Interviewer: The target is a putative Se/S carrier protein-like domain-containing protein from Bacillota.

Target sequence: MEEYGLTTFKSTQFALQGESILKEEKIIFKTIPTPREVSQSCGLALLFGIDDIEEVKNLIEEKRLNIDGLYKYTKENHRAKAEKIL

Starting nanobody, numbered sequentially: QVQLVESGGGLVQPGGSLRLSCAASGFSLDRYSNYWVRQAPGKGPEWLSHMNSRGRIIKYTDSVKGRFTISRDNAKNTLYLQMNSLKPDDTAVYYCVAKFALGHGLEYWGQGTQVTVSS

Co-folded model of the target and the binder:
């Protein structure tokens, strides 16, 4: 079972700003197309470790990230699930 | 060659303390989330504590909160578990675990170290 944190964004600009902030904070992440399980109209999402969710949540609360949603994203046996946190 | 080696286990009386060490080789612990897990005889694994790769987020399960402390020395590439106020229920094999944030569920486990709390 794979578990991740996932942030989605309303625009490409917010996603790029998010990348810069996660790089600055040295949080390991990957930029991916927004997964189907989240059903966003378009955009880029940031995928990061499950154990970094609280740190990313703190950045969101400090308004350093402008997100559409924050999720726990899990994958098991070719199935994926997104559980909304914010 | 990737390896995690736990040490510091042993026999201790109730109320005593032990410090477990987990030395990593072949990779840097600060690139991984680090965990302590224990398994008592006949029971499933209990995930006790972890820290994220940066060491900024630290979590404990309720059964050990306030008694156990996770820490890491990046220069020695070693994870620690300070265990205070030990109880007979803490008797178990203790493992350290390293998980890469984007590693598709890849986990590295040590061999474990036995902790026995008995009078």
């Amino acid at each position: 079972m794979e578990e991740y944190g996932l942030t989605t964004f309303k625009s490409t600009q917010f996603a790029l700003q998010g990348e810069s902030i996660l790089k600055e904070e040295k949080i390991i992440f990957k930029t991916i197309p927004t997964p189907r399980e989240v059903s966003q109209s378009c955009g880029l999402a940031l995928l990061f470790g499950i154990d970094d969710i609280e740190e990313v949540k703190n950045l969101i609360e400090e308004k350093r990230l402008n997100i559409d949603g924050l999720y726990k994203y899990t994958k098991e046996n070719h199935r994926a699930k997104a559980e909304k946190i914010l | 060659q990737v390896q995690l080696v736990e040490s510091g286990g042993g026999l201790v009386q109730p109320g005593g303390s032990l410090r477990l060490s987990c030395a990593a080789s072949g990779f840097s612990l600060d690139r991984y989330s680090n965990y302590w897990v224990r398994q008592a005889p006949g029971k499933g694994p209990e995930w006790l504590s972890h820290m994220n790769s940066r060491g900024r987020i630290i979590k404990y399960t309720d059964s050990v909160k306030g008694r156990f402390t996770i820490s890491r020395d990046n220069a020695k590439n070693t994870l620690y578990l300070q265990m205070n106020s030990l109880k007979p229920d803490d008797t178990a094999v203790y493992y350290c675990v390293a998980k890469f944030a984007l590693g598709h569920g890849l986990e590295y486990w040590g061999q474990g170290t036995q902790v026995t709390v008995s009078s």

Designer: All structures and binding outcomes here are computed, and none has been checked by experiment.

Interviewer: What does Arg31Glu do in the binder's CDR1?

Designer: It is predicted to be neutral. Either side chain only grazes the target's Ile28, so the charge seems to matter little. The starting design remains the running best.

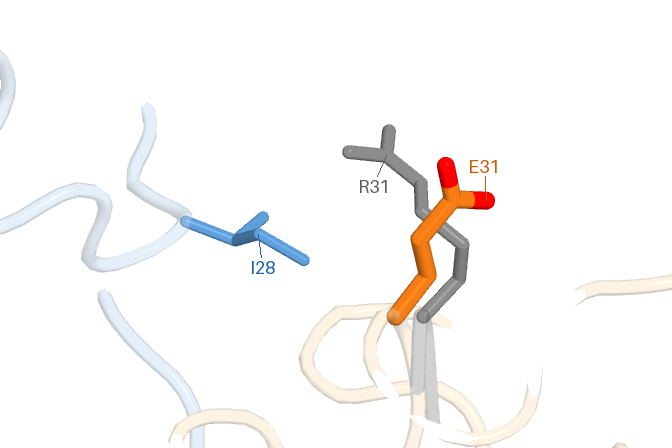
Arg31Glu beside the target's Ile28, with the old side chain gray, the new one orange and target residues blue. These views use one predicted model apiece and draw its polar contacts as dashes; only those that persist from model to model count as bonds in the text.

Interviewer: And Arg54Thr, in CDR2?

Designer: Predicted binding is stronger, and this becomes the running best. Arginine lies against the target's Lys26, whereas threonine packs against its Ile27 and Glu55 and hydrogen-bonds to Glu55. That bond, and removing a positive charge beside a lysine, may outweigh the lost contact between the binder's Ala101 and the target's Ile28.

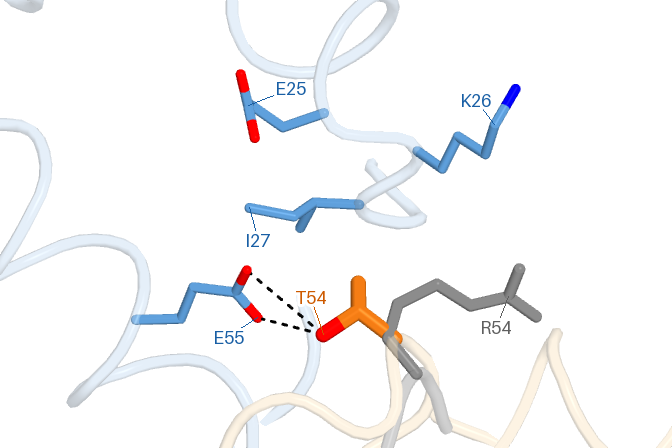
Arg54Thr with the target's Glu25, Lys26, Ile27 and Glu55.

Interviewer: What about Arg31Glu on this background?

Designer: Predicted binding is essentially unchanged, so arginine stays. It now rests against the target's Ile28, which glutamate only brushes, but that contact appears dispensable.

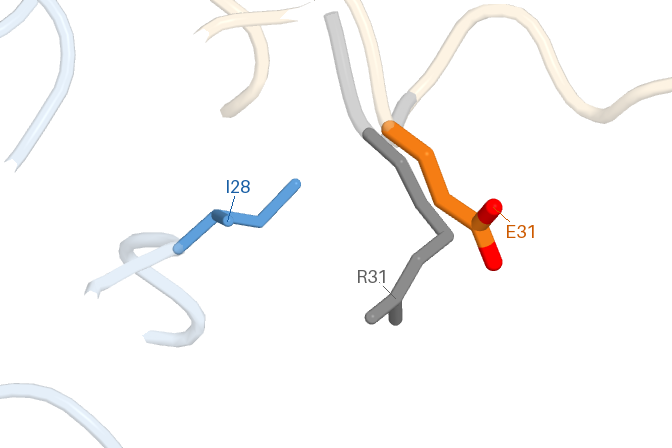
Arg31Glu near the target's Ile28.

Interviewer: How does Thr54Val/Lys59Arg/Leu102Met fare?

Designer: It is predicted to weaken binding greatly and is discarded. Arg59 keeps the salt bridge to the target's Glu54, and Met102 in CDR3 touches the same largely hydrophobic patch as leucine. Valine, lacking a hydroxyl, loses the hydrogen bond and packing with the target's Glu55, while the binder's Ser33 stops packing against the target's Asp51. The missing hydroxyl is a plausible cause, but no substitution is isolated.

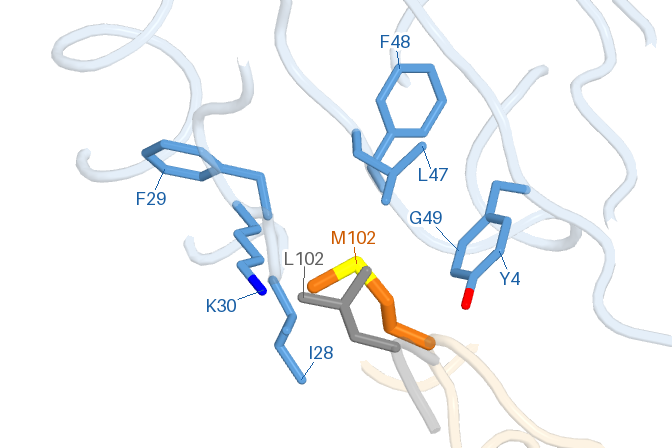
Leu102Met among the target's Tyr4, Ile28, Phe29, Lys30, Leu47 and Phe48.

Interviewer: And Ser33Thr/Asn52Arg/Arg56Asn?

Designer: The set is predicted to be strongly deleterious and is dropped. No reliable bound arrangement emerges, so I can only describe what is replaced. Ser33 hydrogen-bonds to the target's Asp51, Asn52 to its Asp52 and Glu55, and Arg56 forms salt bridges with its Glu25 and Glu55. Disturbing so much of this polar network at once may be the problem.

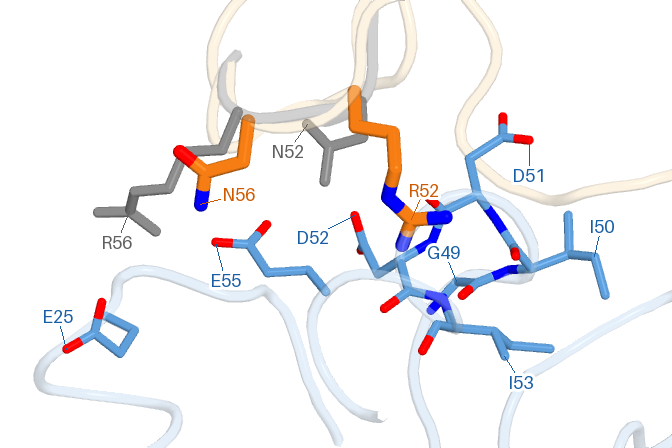
Asn52Arg/Arg56Asn laid onto the earlier design's pose, near the target's Glu25, Asp51, Asp52 and Glu55.

Interviewer: What happens with Lys59His, in CDR2?

Designer: The prediction is neutral, and lysine stays. A hydrogen bond to the target's Glu54 replaces the salt bridge, suggesting that a full positive charge is unnecessary here.

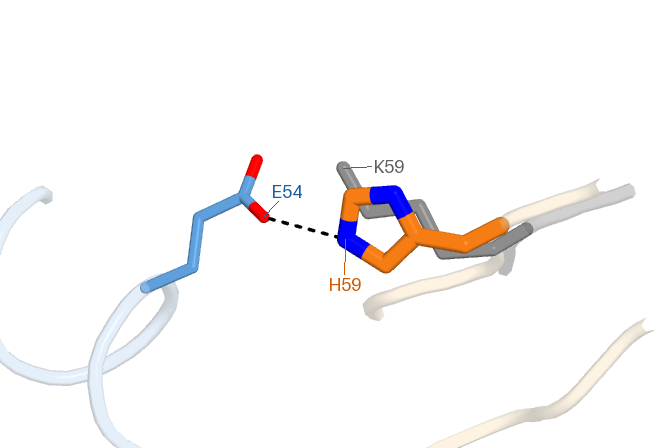
Lys59His beside the target's Glu54.

Interviewer: What about Ser33Tyr/Ile57Arg/Ala101Pro?

Designer: This is predicted to be beneficial, and all three enter the running best. Where serine reaches only the target's Asp51, tyrosine packs against its Gly49, Asp51 and Asp52, hydrogen-bonding to the backbone from Gly49 through Asp52 and to the Asp52 side chain. Arg57, like isoleucine, lies against the target's Glu54 and Glu55, where its charge should be welcome. Pro101 adds packing on the target's Ile28. The binder's Asn52 loses its packing on Asp51, and Lys59 its salt bridge to Glu54. Tyrosine changes the contacts most, but this trial cannot divide the credit.

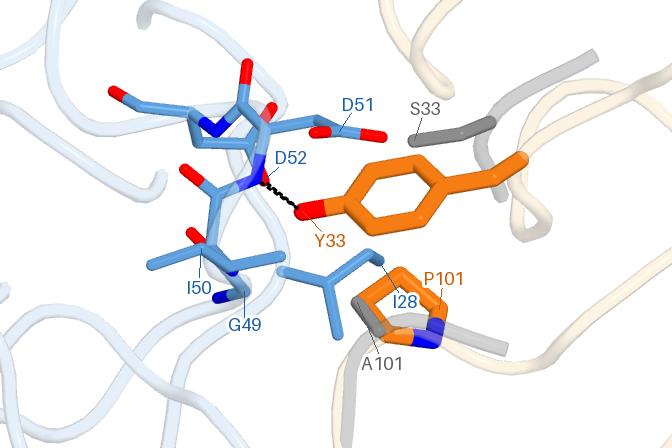
Ser33Tyr/Ala101Pro with the target's Ile28 and Gly49 through Asp52.

Interviewer: And Tyr33Arg?

Designer: Predicted binding is weaker, so tyrosine remains. Arginine forms a salt bridge with the target's Asp51 but gives up the backbone hydrogen bonds and the packing on its Gly49 and Asp52. Complementary charge apparently cannot replace that broader fit.

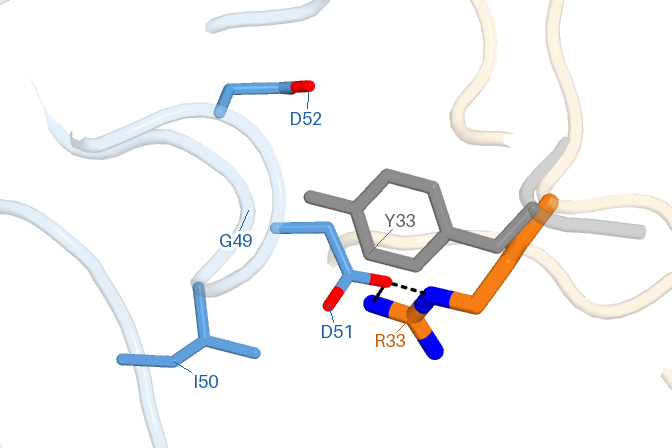
Tyr33Arg beside the target's Gly49, Ile50, Asp51 and Asp52.

Interviewer: What does Pro101Ile do in CDR3?

Designer: It is predicted to be deleterious, and proline is retained. Both pack against the target's Ile28, but with isoleucine the binder's Tyr33 loses its hydrogen bond to the target's Gly49 backbone. Proline's rigid, compact ring may help its neighbors sit properly.

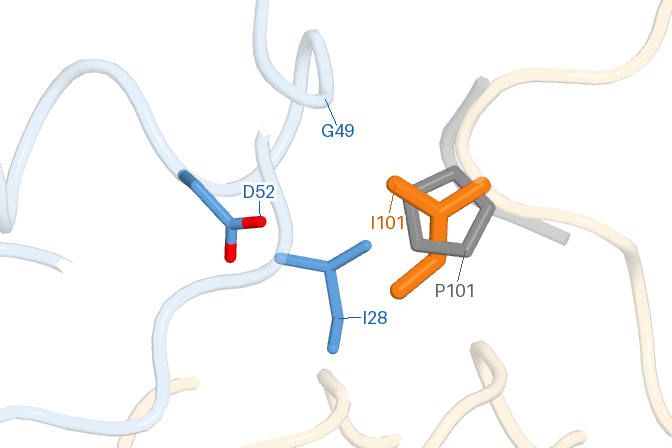
Pro101Ile near the target's Ile28, Gly49 and Asp52.

Interviewer: And next door, Phe100Arg?

Designer: It is predicted to make little difference, and the running best stands. Phenylalanine touches the target's Ile28, while arginine finds no lasting partner, so this aromatic contact probably contributes little.

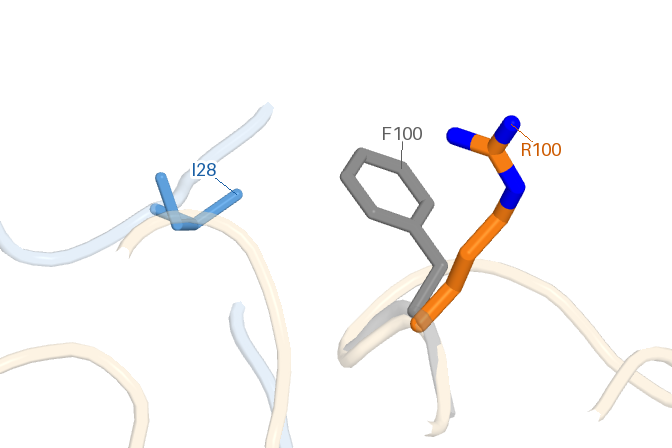
Phe100Arg near the target's Ile28.

Interviewer: How does Leu102Ile/Gly103Asp/Leu106Ile fare?

Designer: It is predicted to strengthen binding and becomes the running best. Ile102 keeps leucine's contacts with the target's Ile28, Phe29, Lys30 and Phe48, but not Tyr4 or Leu47. The binder's His104 picks up Tyr4, while its Thr54 leaves the target's Ile27. Binder positions 103 and 106 make no persistent target contact before or after. The contacts do not explain the gain, though a better-shaped CDR3 is possible.

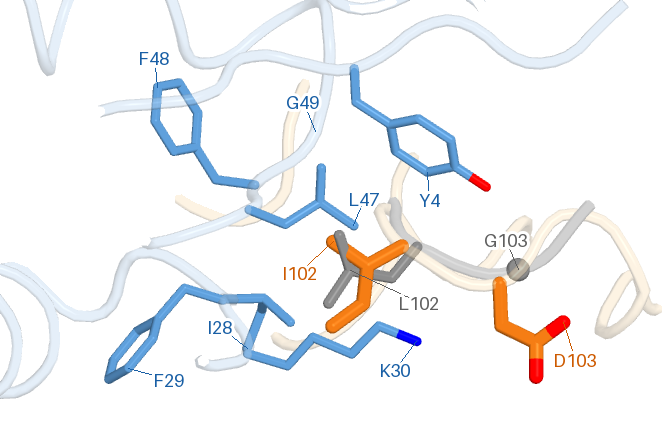
Leu102Ile/Gly103Asp with target residues including Tyr4, Ile28, Phe29, Lys30, Leu47 and Phe48.

Interviewer: What about Tyr33Ser?

Designer: Predicted binding weakens, so tyrosine stays. Serine scarcely reaches the target's Asp51, and the hydrogen bonds to its Gly49 through Asp52 disappear. The binder's Tyr35 gains a bond to Asp51 and Thr54 regains the target's Ile27, apparently without compensating. This lone reversal supports a contribution from Tyr33 itself.

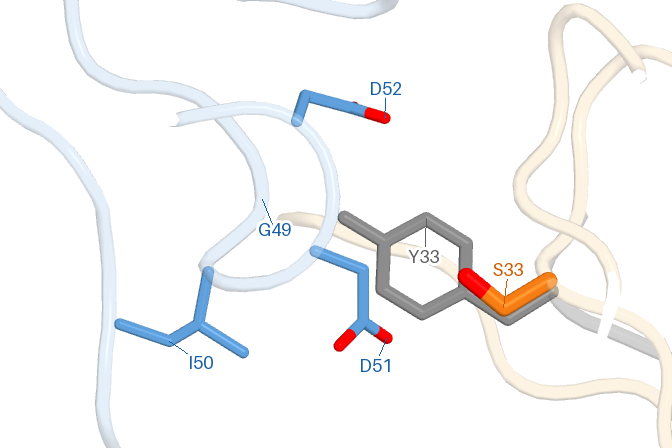
Tyr33Ser beside the target's Gly49 through Asp52.

Interviewer: And Ser53Tyr/Arg56Lys/Phe100Tyr?

Designer: Predicted binding is much weaker, and none is kept. Tyr53 adds packing on the target's Ile27, Ile28 and Asp52, with hydrogen bonds to the Ile28 backbone and Asp52. Tyr100 still touches Ile28. But Lys56 keeps only the salt bridge to the target's Glu25, losing Glu55 and the Glu25 backbone bond. The binder's Tyr33, Asn52 and Thr54 also lose hydrogen bonds, to the target's Ile50 backbone, Asp52 and Glu55 respectively. The new contacts may come at the expense of better ones.

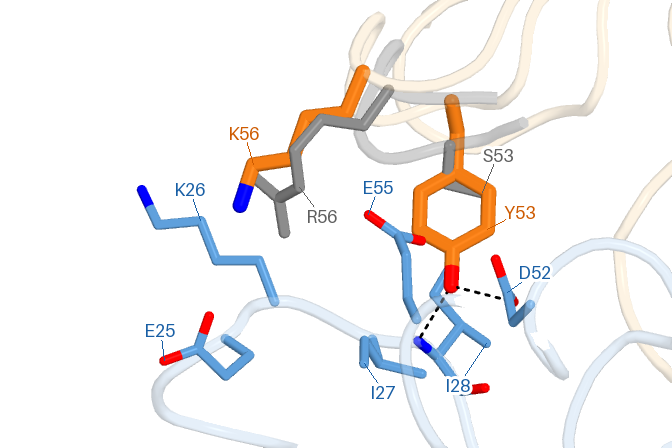
Ser53Tyr/Arg56Lys with the target's Glu25 through Ile28, Asp52 and Glu55.

Interviewer: What does Tyr33Asp/Pro101Thr/His104Lys do?

Designer: It is predicted to be highly deleterious and is set aside. Asp33 replaces tyrosine's network with a negative charge close to the target's Asp51, which should repel it. Thr101 only skims the target's Ile28. Lys104 gains a backbone hydrogen bond to the target's Tyr4 but loses histidine's contact with Glu2. Any of these could contribute.

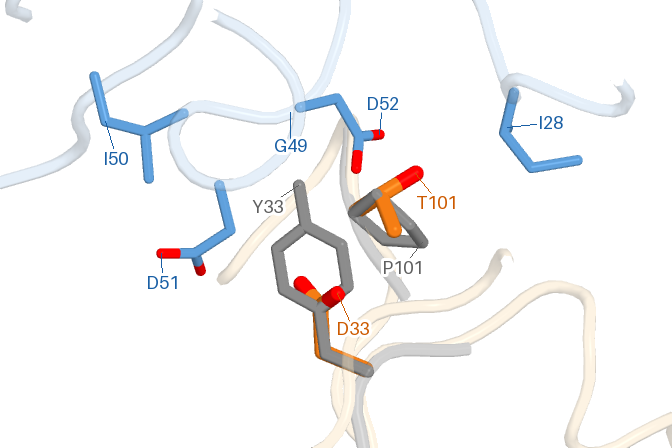
Tyr33Asp/Pro101Thr near the target's Ile28 and Gly49 through Asp52.

Interviewer: And Ser53Leu alone, in CDR2?

Designer: It is predicted to weaken binding sharply, so serine remains. Leucine packs against the target's Ile28, which serine hardly touches, but the binder's Arg31 loses Ile28 and its Tyr33 loses the target's Gly49. Gains elsewhere, including a salt bridge from Arg57 to the target's Glu55, do not rescue it. I infer that bulk here displaces its neighbors.

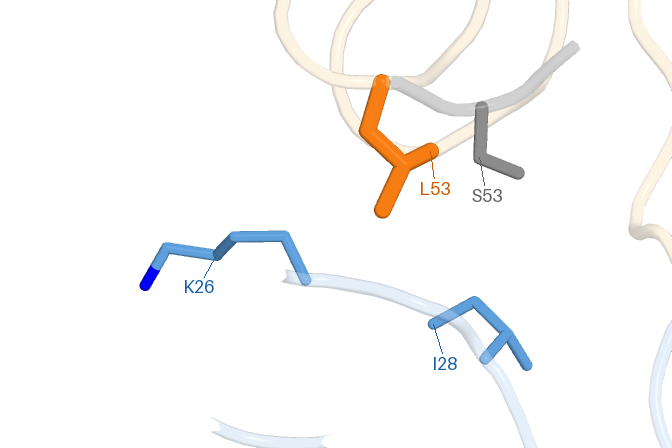
Ser53Leu beside the target's Lys26 and Ile28.

Interviewer: What about Arg31Phe?

Designer: The predicted effect is neutral, leaving arginine in place. Both pack against the target's Ile28, and an aromatic ring seems to offer no advantage.

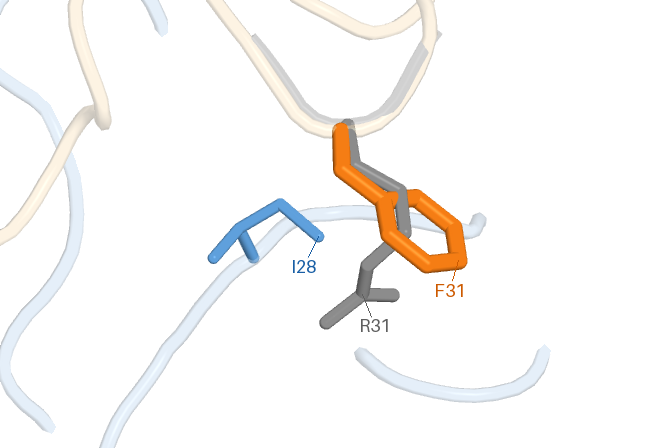
Arg31Phe beside the target's Ile28.

Interviewer: And Arg31Gly?

Designer: Predicted binding is weaker, and the substitution is dropped. Glycine has little contact with the target's Ile28, but so does glutamate, which is tolerated. Lost packing therefore seems insufficient as an explanation, and glycine may instead make CDR1 too flexible.

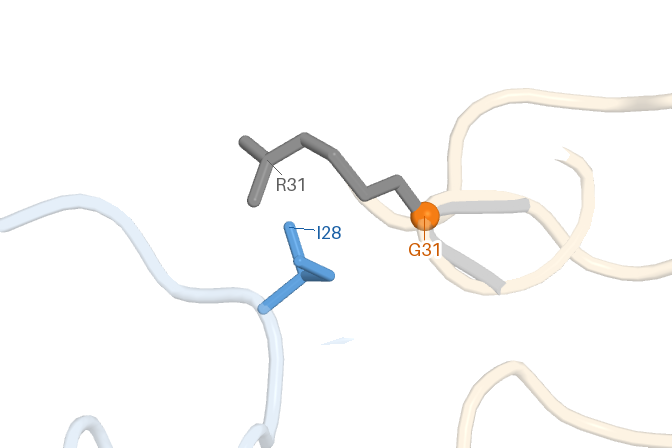
Arg31Gly near the target's Ile28.

Interviewer: How does Tyr33Arg/Ser53Arg/Arg57Asn fare?

Designer: It is predicted to be severely deleterious and is not kept. The bound position is too uncertain to assign contacts. The set removes Tyr33's network, enlarges position 53 and replaces the arginine lying against the target's Glu54 and Glu55. The first two changes echo earlier losses, but their shares are unknown.

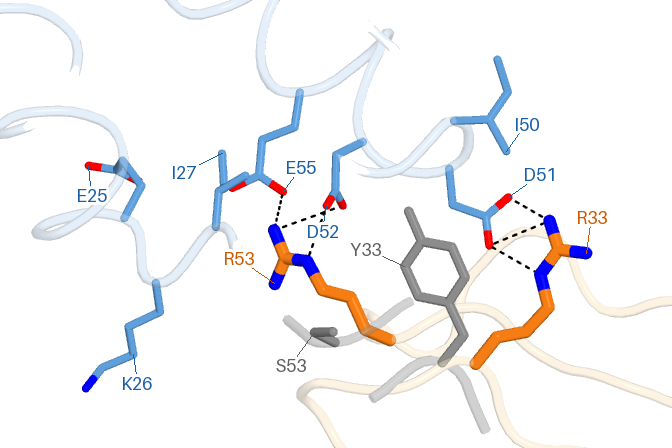
Tyr33Arg/Ser53Arg with target residues including Glu25, Ile27, Asp51, Asp52 and Glu55.

Interviewer: And Phe100Trp/Pro101Glu/Ile102Ala?

Designer: Predicted binding is far weaker, so the running best holds. Again there is no dependable model of the complex. All three original residues touch the target's Ile28, and Ile102 also reaches its Phe29, Lys30 and Phe48. Adding charge and shrinking a side chain at this largely hydrophobic surface could spoil the fit.

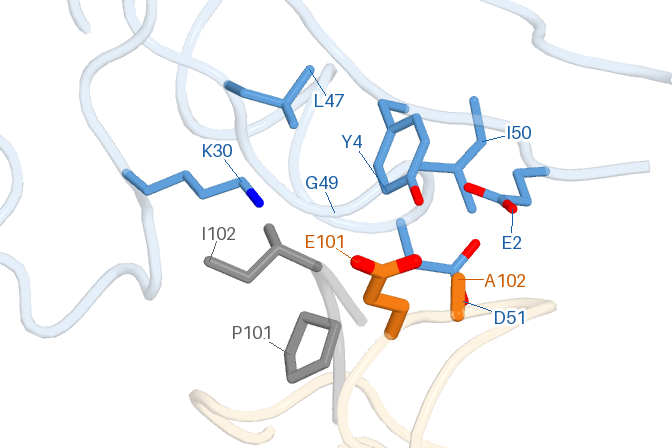
Pro101Glu/Ile102Ala laid onto the earlier design's pose, near target residues including Tyr4, Lys30, Leu47 and Gly49.

Interviewer: Which design is best overall?

Designer: The one carrying Ser33Tyr/Arg54Thr/Ile57Arg/Ala101Pro/Leu102Ile/Gly103Asp/Leu106Ile. Its predicted binding is far stronger than the starting design's, and its interface is modelled with confidence.

Its sequence is: QVQLVESGGGLVQPGGSLRLSCAASGFSLDRYYNYWVRQAPGKGPEWLSHMNSTGRRIKYTDSVKGRFTISRDNAKNTLYLQMNSLKPDDTAVYYCVAKFPIDHGIEYWGQGTQVTVSS

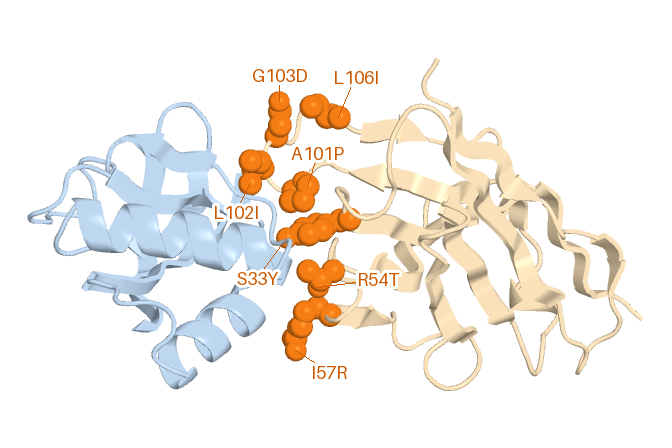
The final complex, with the target pale blue, the binder pale orange and side chains that differ from the start as orange spheres.

Interviewer: What does this target want from a binder?

Designer: The predictions favor precise hydrogen bonding to its acidic surface, alongside compact hydrophobic packing. On the binder, that means Tyr33 against the target's Gly49 through Asp52, and the small hydroxyl-bearing Thr54 against its Glu55. The binder's His50, Asn52, Arg56 and Arg57 also meet the acidic surface, though their individual contributions are untested. In CDR3, the predictions favor proline at 101 against the target's Ile28 and a branched hydrophobic residue at 102 against its Ile28, Phe29, Lys30 and Phe48.

Binder positions 31, 59 and 100 tolerate some variety. The predictions argue against glycine at 31, bulk at 53, and replacing Tyr33 with serine, arginine or, probably, an acid. An added contact or salt bridge appears to be a poor trade when it costs the existing hydrogen bonds.